The target is the RES domain-containing protein from Leeuwenhoekiella.

Target sequence: MKVYRIYIDREGYSALGYGPAAARWNKGFTPIIYASSYVSVSMMEHLSIRGASVSDFNWKIAVLELDAEPQRIDLNELPRGWDFRPHPRSTQEIGSNWALKKESLALAVPSARIPLRFFEQEYNLLINPFHPDFLKKIKVLSEEEIPFQLNC

Starting minibinder sequence: GLEEFQKLLLKYSTPENVDLLRSVLSKWLKLNGIAEDDSDAIKHDELKAFFLENGVPKEVIDFHFAYMQQ

The predicted pose of the binder on its target:
């Protein structure tokens, strides 16, 4: 299946990168690669965080091939306030424990931008670079510049 | 490539190293008034220098900062 990762076009940044900061689904220094089921979901993540400031950066999009069916989070087990900011410890522990245990190569999680009833098709994806299948089941198919064109 | 990345990740992301990195990061965030999930506010060169001053081994710093993104 194809999944999409939009990232800042900077020296040292890559299609399969992770950050030091905590995020919604990870504690600090937890190597988790974030992607989305659609380009539009990935764009919404950046637009929601930065608004018009997205135009202050140069962006790339990676098309990733995942040769596995992702595990899906059970929506009945979503903690209360999962979509809040600051990002709750409860969802950070879910993603960090999933990565530590190597439960699966990839985990589909809802986007805070998208109503939950659309989770079947519109979601974010966590990818675990520690998982033993990572090298053989993840490929970068392409990378290219992508503009965030506002007011067009 | 990716095989080398995964080997180095396993080597430098031990539970002890991760706990140390998180502890020192938490100090730096508090000193600078930065929220734990505000990745855009993290200045990588300043954080790298702070890690070195706070006893994080240089090879651990060098690995994580070579692969670090926002």
């Amino acid at each position: 299946m194809k999944v999409y990762r939009i990232y800042i076009d900077r020296e040292g940044y890559s299609a399969l990168g992770y950050g030091p900061a905590a995020a919604r689904w990870n504690k600090g220094f937890t190597p988790i690669i974030y992607a989305s089921s659609y380009v539009s979901v990935s764009m919404m993540e950046h637009l929601s965080i930065r608004g018009a400031s997205v135009s202050d950066f140069n962006w790339k999009i990676a098309v990733l091939e995942l040769d596995a069916e992702p595990q899906r989070i059970d929506l009945n087990e979503l903690p209360r306030g999962w979509d809040f900011r600051p990002h709750p410890r409860s969802t950070q522990e879910i993603g960090s424990n999933w990565a530590l245990k190597k439960e699966s190569l990839a985990l589909a999680v809802p986007s805070a931008r998208i109503p939950l009833r659309f989770f079947e098709q519109e979601y974010n994806l966590l990818i675990n670079p520690f998982h033993p299948d990572f090298l053989k089941k993840i490929k970068v198919l392409s990378e290219e510049e992508i503009p965030f064109q506002l007011n067009c | 490539g990716l095989e080398e990345f995964q080997k180095l990740l396993l080597k430098y992301s031990t539970p002890e190293n991760v706990d140390l990195l998180r502890s020192v990061l938490s100090k730096w965030l508090k000193l600078n008034g930065i929220a734990e999930d505000d990745s855009d506010a993290i200045k990588h060169d300043e954080l790298k220098a702070f890690f070195l001053e706070n006893g994080v081994p240089k090879e651990v710093i060098d690995f994580h900062f070579a692969y670090m993104q926002q």

All structures and binding outcomes described here are computed predictions, not measurements.

## Mutant 1: position 36

The edit is E to K at position 36, where the binder's loop glutamate forms a salt bridge with target R89 and a backbone hydrogen bond with target A22. With lysine, the binder is predicted to grip worse, so the starting design remains the parent. No reliable pose emerges, although repulsion from R89 is a plausible cause.

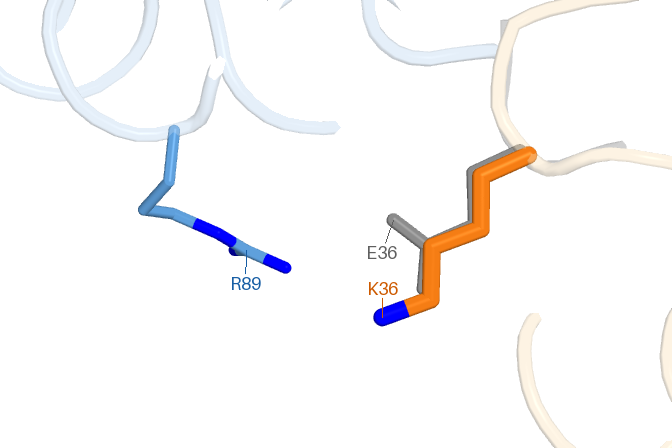
E to K at position 36 beside target R89, with the old side chain gray, the new one orange and the target blue. These views use one predicted model apiece and draw its polar contacts as dashes; the text counts only contacts that most of the models share.

## Mutant 2: positions 36 and 69

E to D at position 36 accompanies Q to P at position 69. Binder E36 pairs with target R89, while Q69 hydrogen-bonds to target R5, S14 and Y18. One would expect this mutant to bind about as tightly as the parent, which stays. Aspartate preserves the salt bridge. Proline rests against target Y13 and gives up the hydrogen bonds, suggesting that they contribute little.

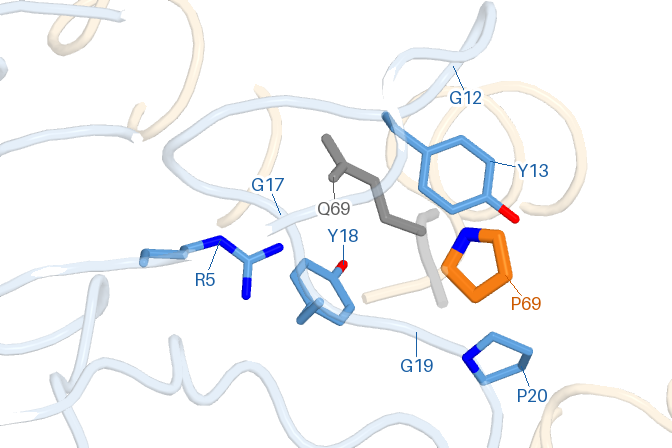
Q to P at position 69, with target R5, Y13 and Y18.

## Mutant 3: positions 13 and 69

S to F at position 13 replaces a loop serine touching target F130, and Q to L at position 69 replaces the hydrogen-bonding glutamine. Grafting both onto the parent leaves its predicted grip essentially unchanged, and neither is kept. The ring additionally reaches target T30 and P31, and leucine retains the backbone bond to target Y18.

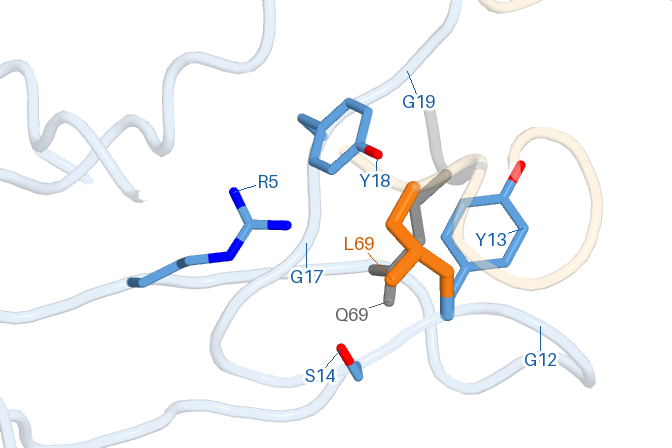
Q to L at position 69, with target Y13, S14 and Y18.

## Mutant 4: position 69

Q to S at position 69 shortens the side chain lying against target Y13 and G17. With serine, the modelled grip is about the same, and the parent stays. The bonds to target R5, S14 and Y18 all persist, so glutamine's length appears unnecessary.

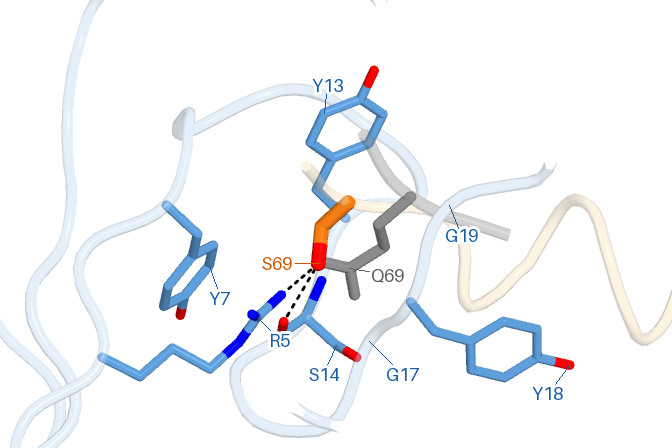
Q to S at position 69, with target R5, S14 and Y18.

## Mutant 5: positions 25 and 67

L to T at position 25 alters a helix 2 contact with target F29, and Y to F at position 67 alters a loop contact with target Y18. This mutant is expected to bind more weakly than the parent and is dropped. Threonine still meets F29, but phenylalanine only grazes Y18. Either the smaller, more polar threonine or the missing tyrosine hydroxyl could be responsible.

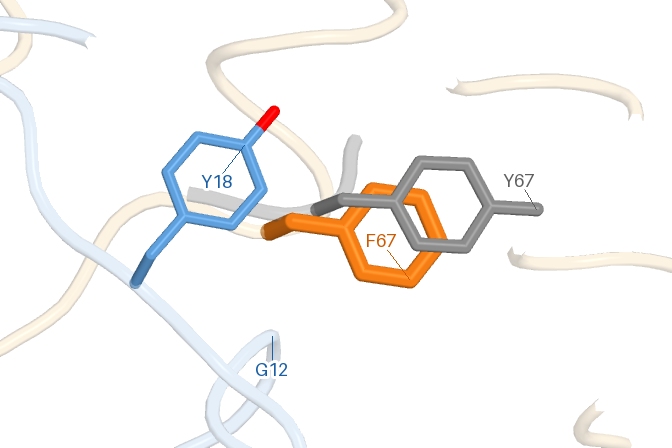
Y to F at position 67, with target G12 and Y18.

## Mutant 6: position 22

The edit is R to D at position 22, in helix 2. The arginine hydrogen-bonds to target G28 and T30 and lies near the positive target K27. Introducing aspartate greatly improves the predicted grip, and this mutant becomes the parent.

Binder D22 keeps the bond to G28 and forms a salt bridge with target R89, while binder D19 now pairs with K27. Replacing repulsion with attraction in this basic patch probably outweighs the hydrogen bonds lost here and at binder E36 and D37.

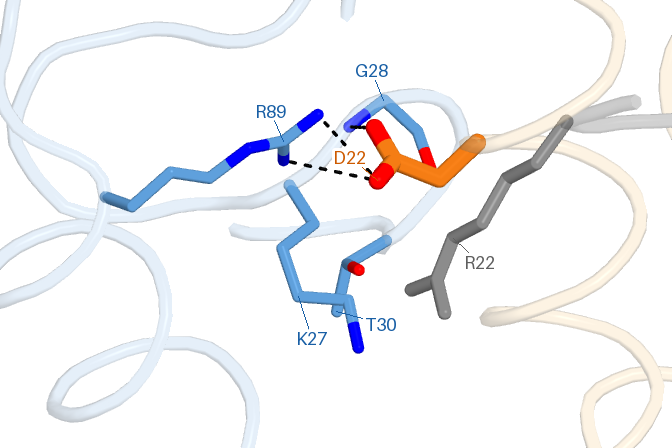
R to D at position 22, with target K27, G28, T30 and R89.

## Mutant 7: position 39

S to N at position 39 enlarges a loop residue that just brushes target A21. With asparagine, the binder is predicted to grip worse, and the parent stays. The new residue meets target G19 and bonds to the A21 backbone, but binder L2 and E3 lose their contacts. The local gain may come at the expense of how helix 1 sits.

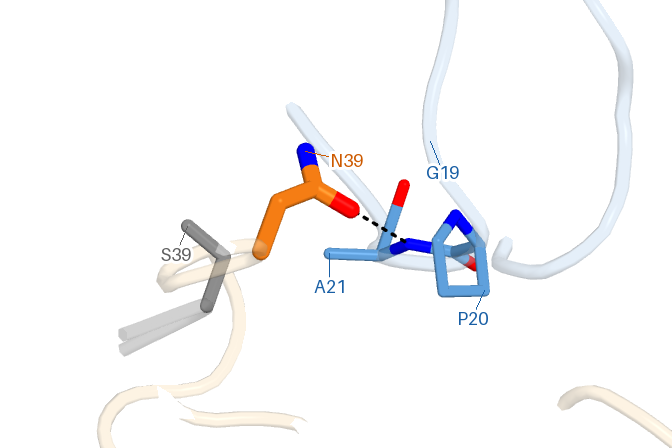
S to N at position 39, with target G19, P20 and A21.

## Mutant 8: positions 2 and 39

L to Q at position 2 joins S to N at position 39, beside target A21. The helix 1 leucine lies against target L16 and F134. One would expect weaker binding than the parent's, and the pair is dropped. Asparagine again bonds to A21, while glutamine only skims target H131, P132 and L135, apparently without offsetting the cost of asparagine.

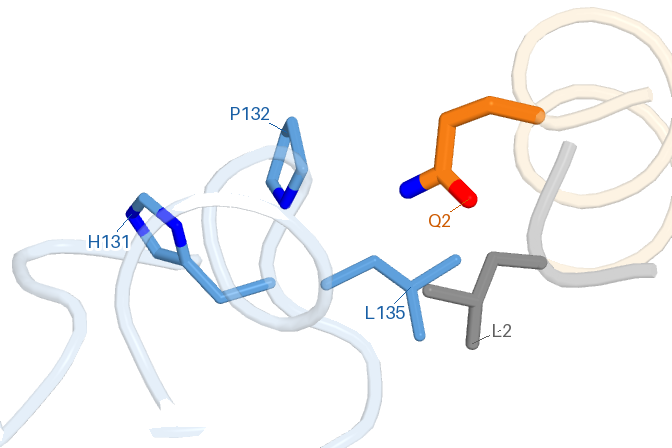
L to Q at position 2 near target H131, P132 and L135, with the old binder overlaid on the new pose.

## Mutant 9: position 51

F to L at position 51 removes a helix 3 ring that rests against target F29. Grafting it onto the parent sharply loosens the predicted grip, so the parent stays. Leucine scarcely reaches F29, and helix 1 contacts rearrange. In this parent, the smaller side chain probably leaves the target ring poorly covered.

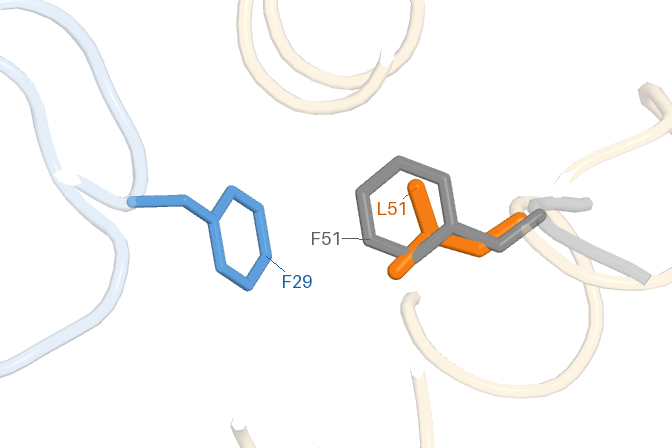
F to L at position 51, with target F29.

## Mutant 10: positions 2 and 9

L to Q at position 2 now comes with L to V at position 9, both in helix 1. Binder L2 touches target L16 and F134, and binder L9 touches target P31, P129 and F130. With both edits, the binder is predicted to grip better and becomes the parent.

Glutamine bonds to the backbone of target P132. Valine touches only F130, which binder F5 and Q6 now also engage. The smaller residue may let the helix settle differently, though valine is never tested alone.

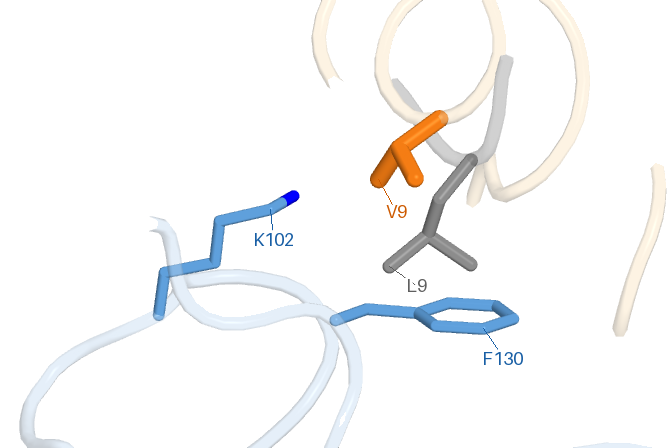
L to V at position 9 near target K102 and F130, with the old binder overlaid on the new pose.

## Mutant 11: positions 13 and 69

The edits are S to F at position 13, beside target F130, and Q to P at position 69, where glutamine bonds to target S14 and Y18. The mutant is expected to bind about as tightly as the parent and is not kept. The ring spreads across target T30, P31, A99 and L100, while proline loses both bonds. Both positions again seem tolerant.

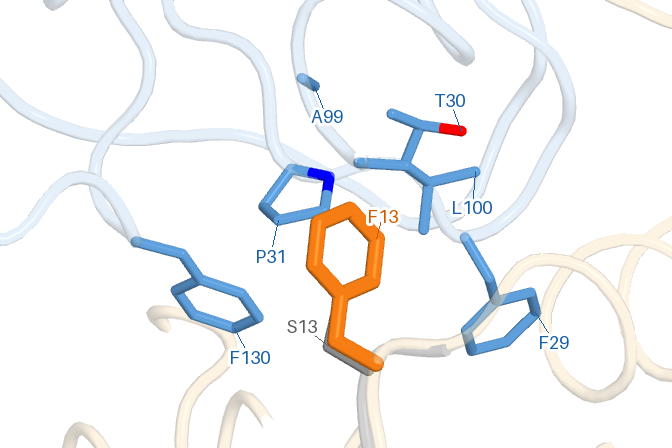
S to F at position 13, with target T30, P31, A99, L100 and F130.

## Mutant 12: positions 39 and 51

S to N at position 39 is combined with F to L at position 51. In this parent, the serine bonds to the backbone of target A21 and the phenylalanine contacts target F29. Adding the pair improves the predicted grip, and both edits carry forward.

Asparagine keeps the bond and lies against target G19 and A21. Leucine now reaches F29, and binder L47 gains contact with target P20. Each edit alone is unfavorable in the previous parent, so the reversal may reflect their pairing, the altered helix 1, or both.

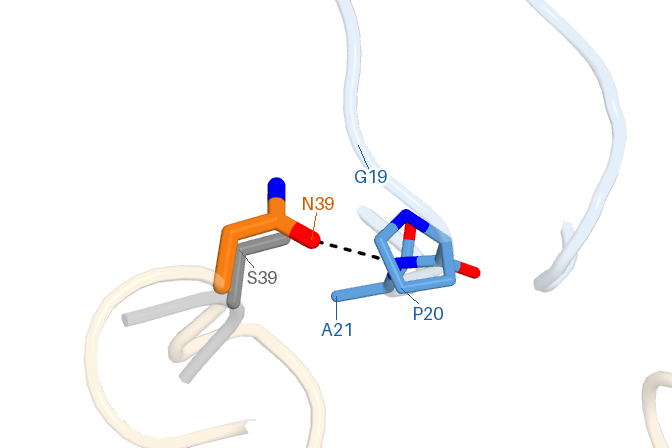
S to N at position 39, with target G19, P20 and A21.

## Mutant 13: positions 21 and 70

L to W at position 21 enlarges a helix 2 residue touching target F29. Q to D at position 70 changes the last residue, whose backbone bonds to target R5 and G12. With these edits, the modelled grip is far worse, and neither is kept. Tryptophan still meets F29 and aspartate pairs with target R50, but the pose shifts and helix 1 loses bonds to target F130 and P132. Either the added bulk or the new charge could displace the binder.

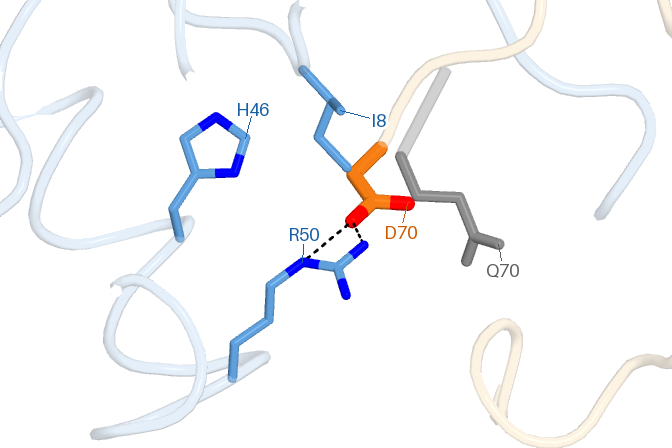
Q to D at position 70 near target I8, H46 and R50, with the old binder overlaid on the new pose.

## Mutant 14: positions 64 and 68

The edits are H to F at position 64, in helix 4, and M to I at position 68, just beyond it. Both old residues touch target F29, and methionine also covers target Y18, G19 and P20. One would expect much the same binding, and the parent stays. Phenylalanine maintains the F29 contact, while isoleucine retains Y18 and P20, which seems to be enough nonpolar coverage.

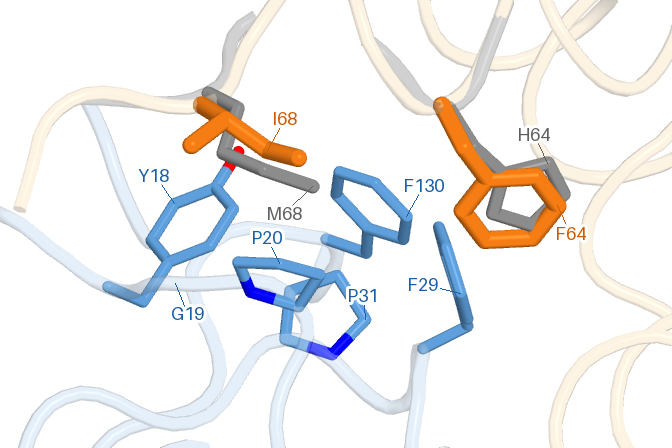
H to F at position 64 and M to I at position 68, with target Y18, P20 and F29.

## Mutant 15: position 36

E to Q at position 36 neutralizes a glutamate that now hydrogen-bonds to target Q92. Grafting it onto the parent leaves the predicted grip about the same, and it is not kept. Glutamine only brushes target A21 and A22. The charge may be dispensable because binder D22 now partners target R89.

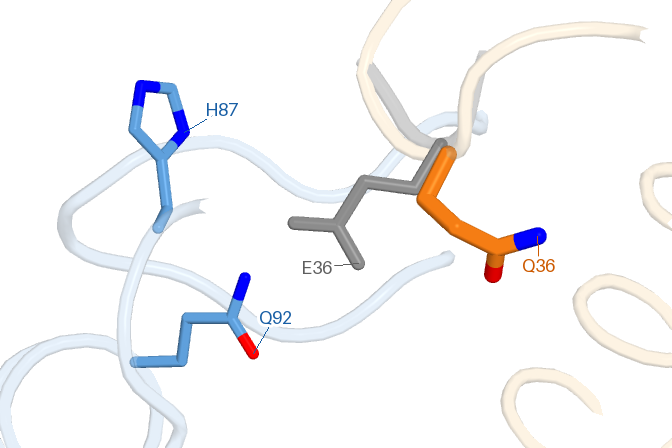
E to Q at position 36, with target H87 and Q92.

## Mutant 16: position 38

D to V at position 38 replaces a loop aspartate in marginal contact with target A21. With valine, the binder is predicted to grip far worse, and the edit is dropped. Valine merely grazes target A21 and R85, while helix 1 loses bonds to target F130 and P132. The local contacts do not explain the loss, though aspartate might support the loop's shape.

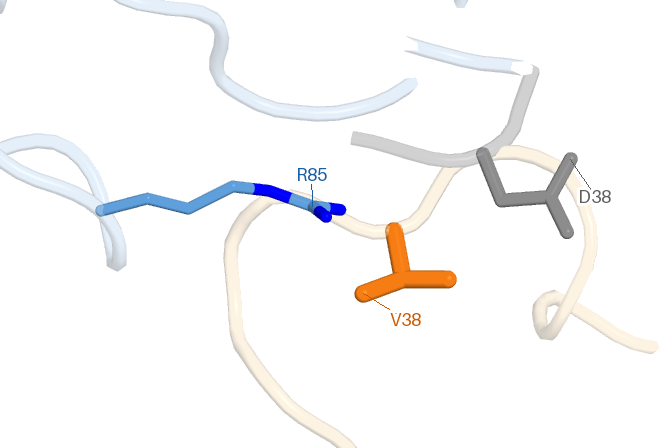
D to V at position 38, with target R85.

## Mutant 17: position 40

D to E at position 40 lengthens a loop acid that pairs with target R50 and hydrogen-bonds to target Y13. This mutant is expected to bind about as tightly as the parent, which stays. Glutamate loses the Y13 bond but keeps R50, adds a salt bridge to target R10 and touches target F57. Either acid appears to serve.

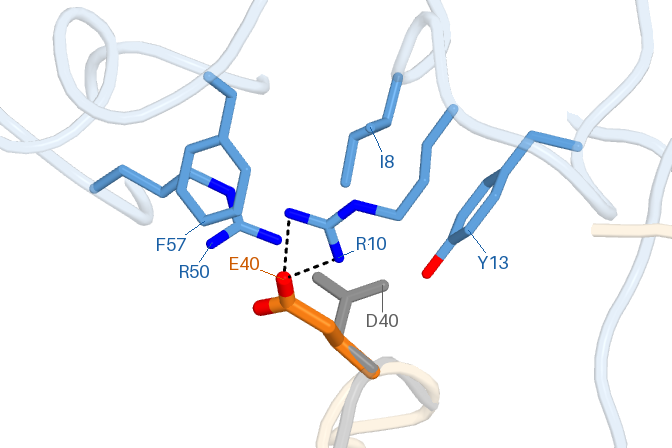
D to E at position 40, with target R10, Y13, R50 and F57.

## Mutant 18: positions 6 and 15

Q to M at position 6 replaces a helix 1 residue bonded to the backbone of target F130, and P to E at position 15 replaces a helix 2 contact with target L100. Adding both leaves the computed grip essentially unchanged, and neither is kept. Methionine lies against target K102 and P132, perhaps compensating for the lost bond and the reduced contact with L100.

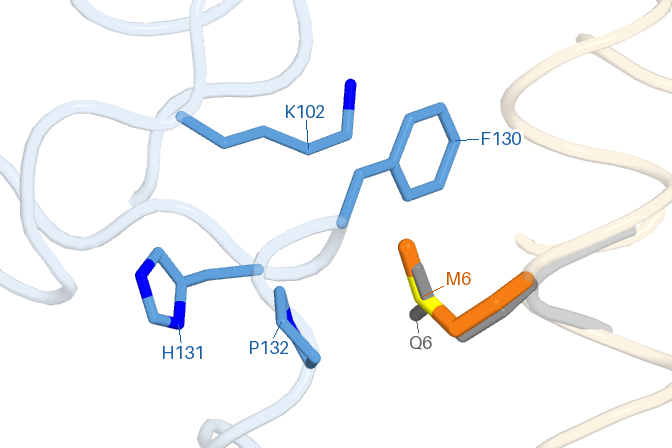
Q to M at position 6, with target K102, F130 and P132.

## Mutant 19: position 40

D to I at position 40 puts a hydrocarbon in place of the acid that engages target R50 and Y13. With isoleucine, the predicted grip is far worse, and the parent stays. Both the salt bridge and the hydrogen bond vanish. Since glutamate is tolerated without the Y13 bond, the lost charge is the likelier cause.

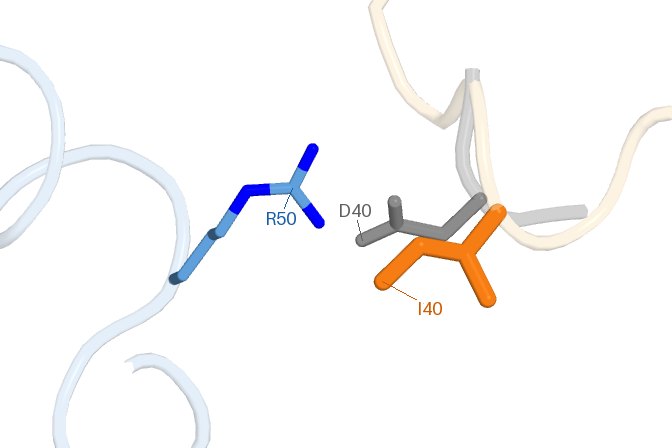
D to I at position 40 near target R50, with the old binder overlaid on the new pose.

## What the target wants

The best design is mutant 12, predicted to bind far more tightly than the start. It carries L to Q at position 2, L to V at position 9, R to D at position 22, S to N at position 39 and F to L at position 51.

Final sequence: GQEEFQKLVLKYSTPENVDLLDSVLSKWLKLNGIAEDDNDAIKHDELKAFLLENGVPKEVIDFHFAYMQQ

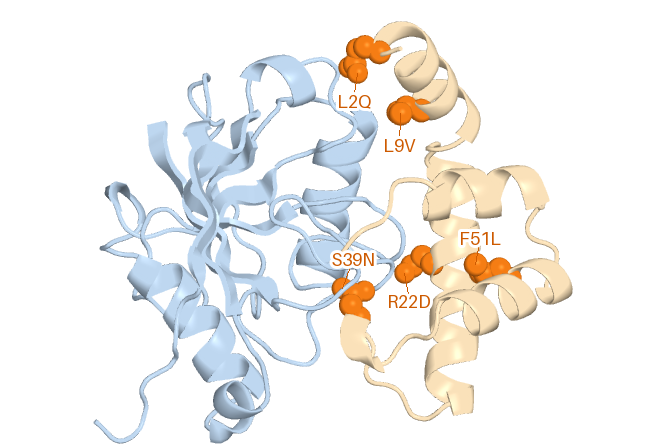
The final complex, with the target pale blue, the binder pale orange and side chains that differ from the start as orange spheres.

The predictions favor acids facing the target's basic residues: aspartate at binder position 22, near target K27 and R89, and aspartate or glutamate at position 40, opposite target R50. Binder D19 and D37 add salt bridges to target K27 and R85, respectively.

They also favor a largely nonpolar enclosure for target F29, supplied by binder L21, L25, L47, L51, H64, F65 and M68. Helix 1 fares best with Q2 and V9 together, beside target P132 and F130. Binder N39 and L51 are favored as a pair alongside that helix, and should not be assumed to transfer singly. Positions 13 and 69 accept varied side chains, and extra contacts there bring no predicted gain.

The models argue against a positive charge at binder position 22 or 36, valine at 38 and isoleucine at 40. They also disfavor threonine at 25 combined with phenylalanine at 67, and tryptophan at 21 combined with aspartate at 70.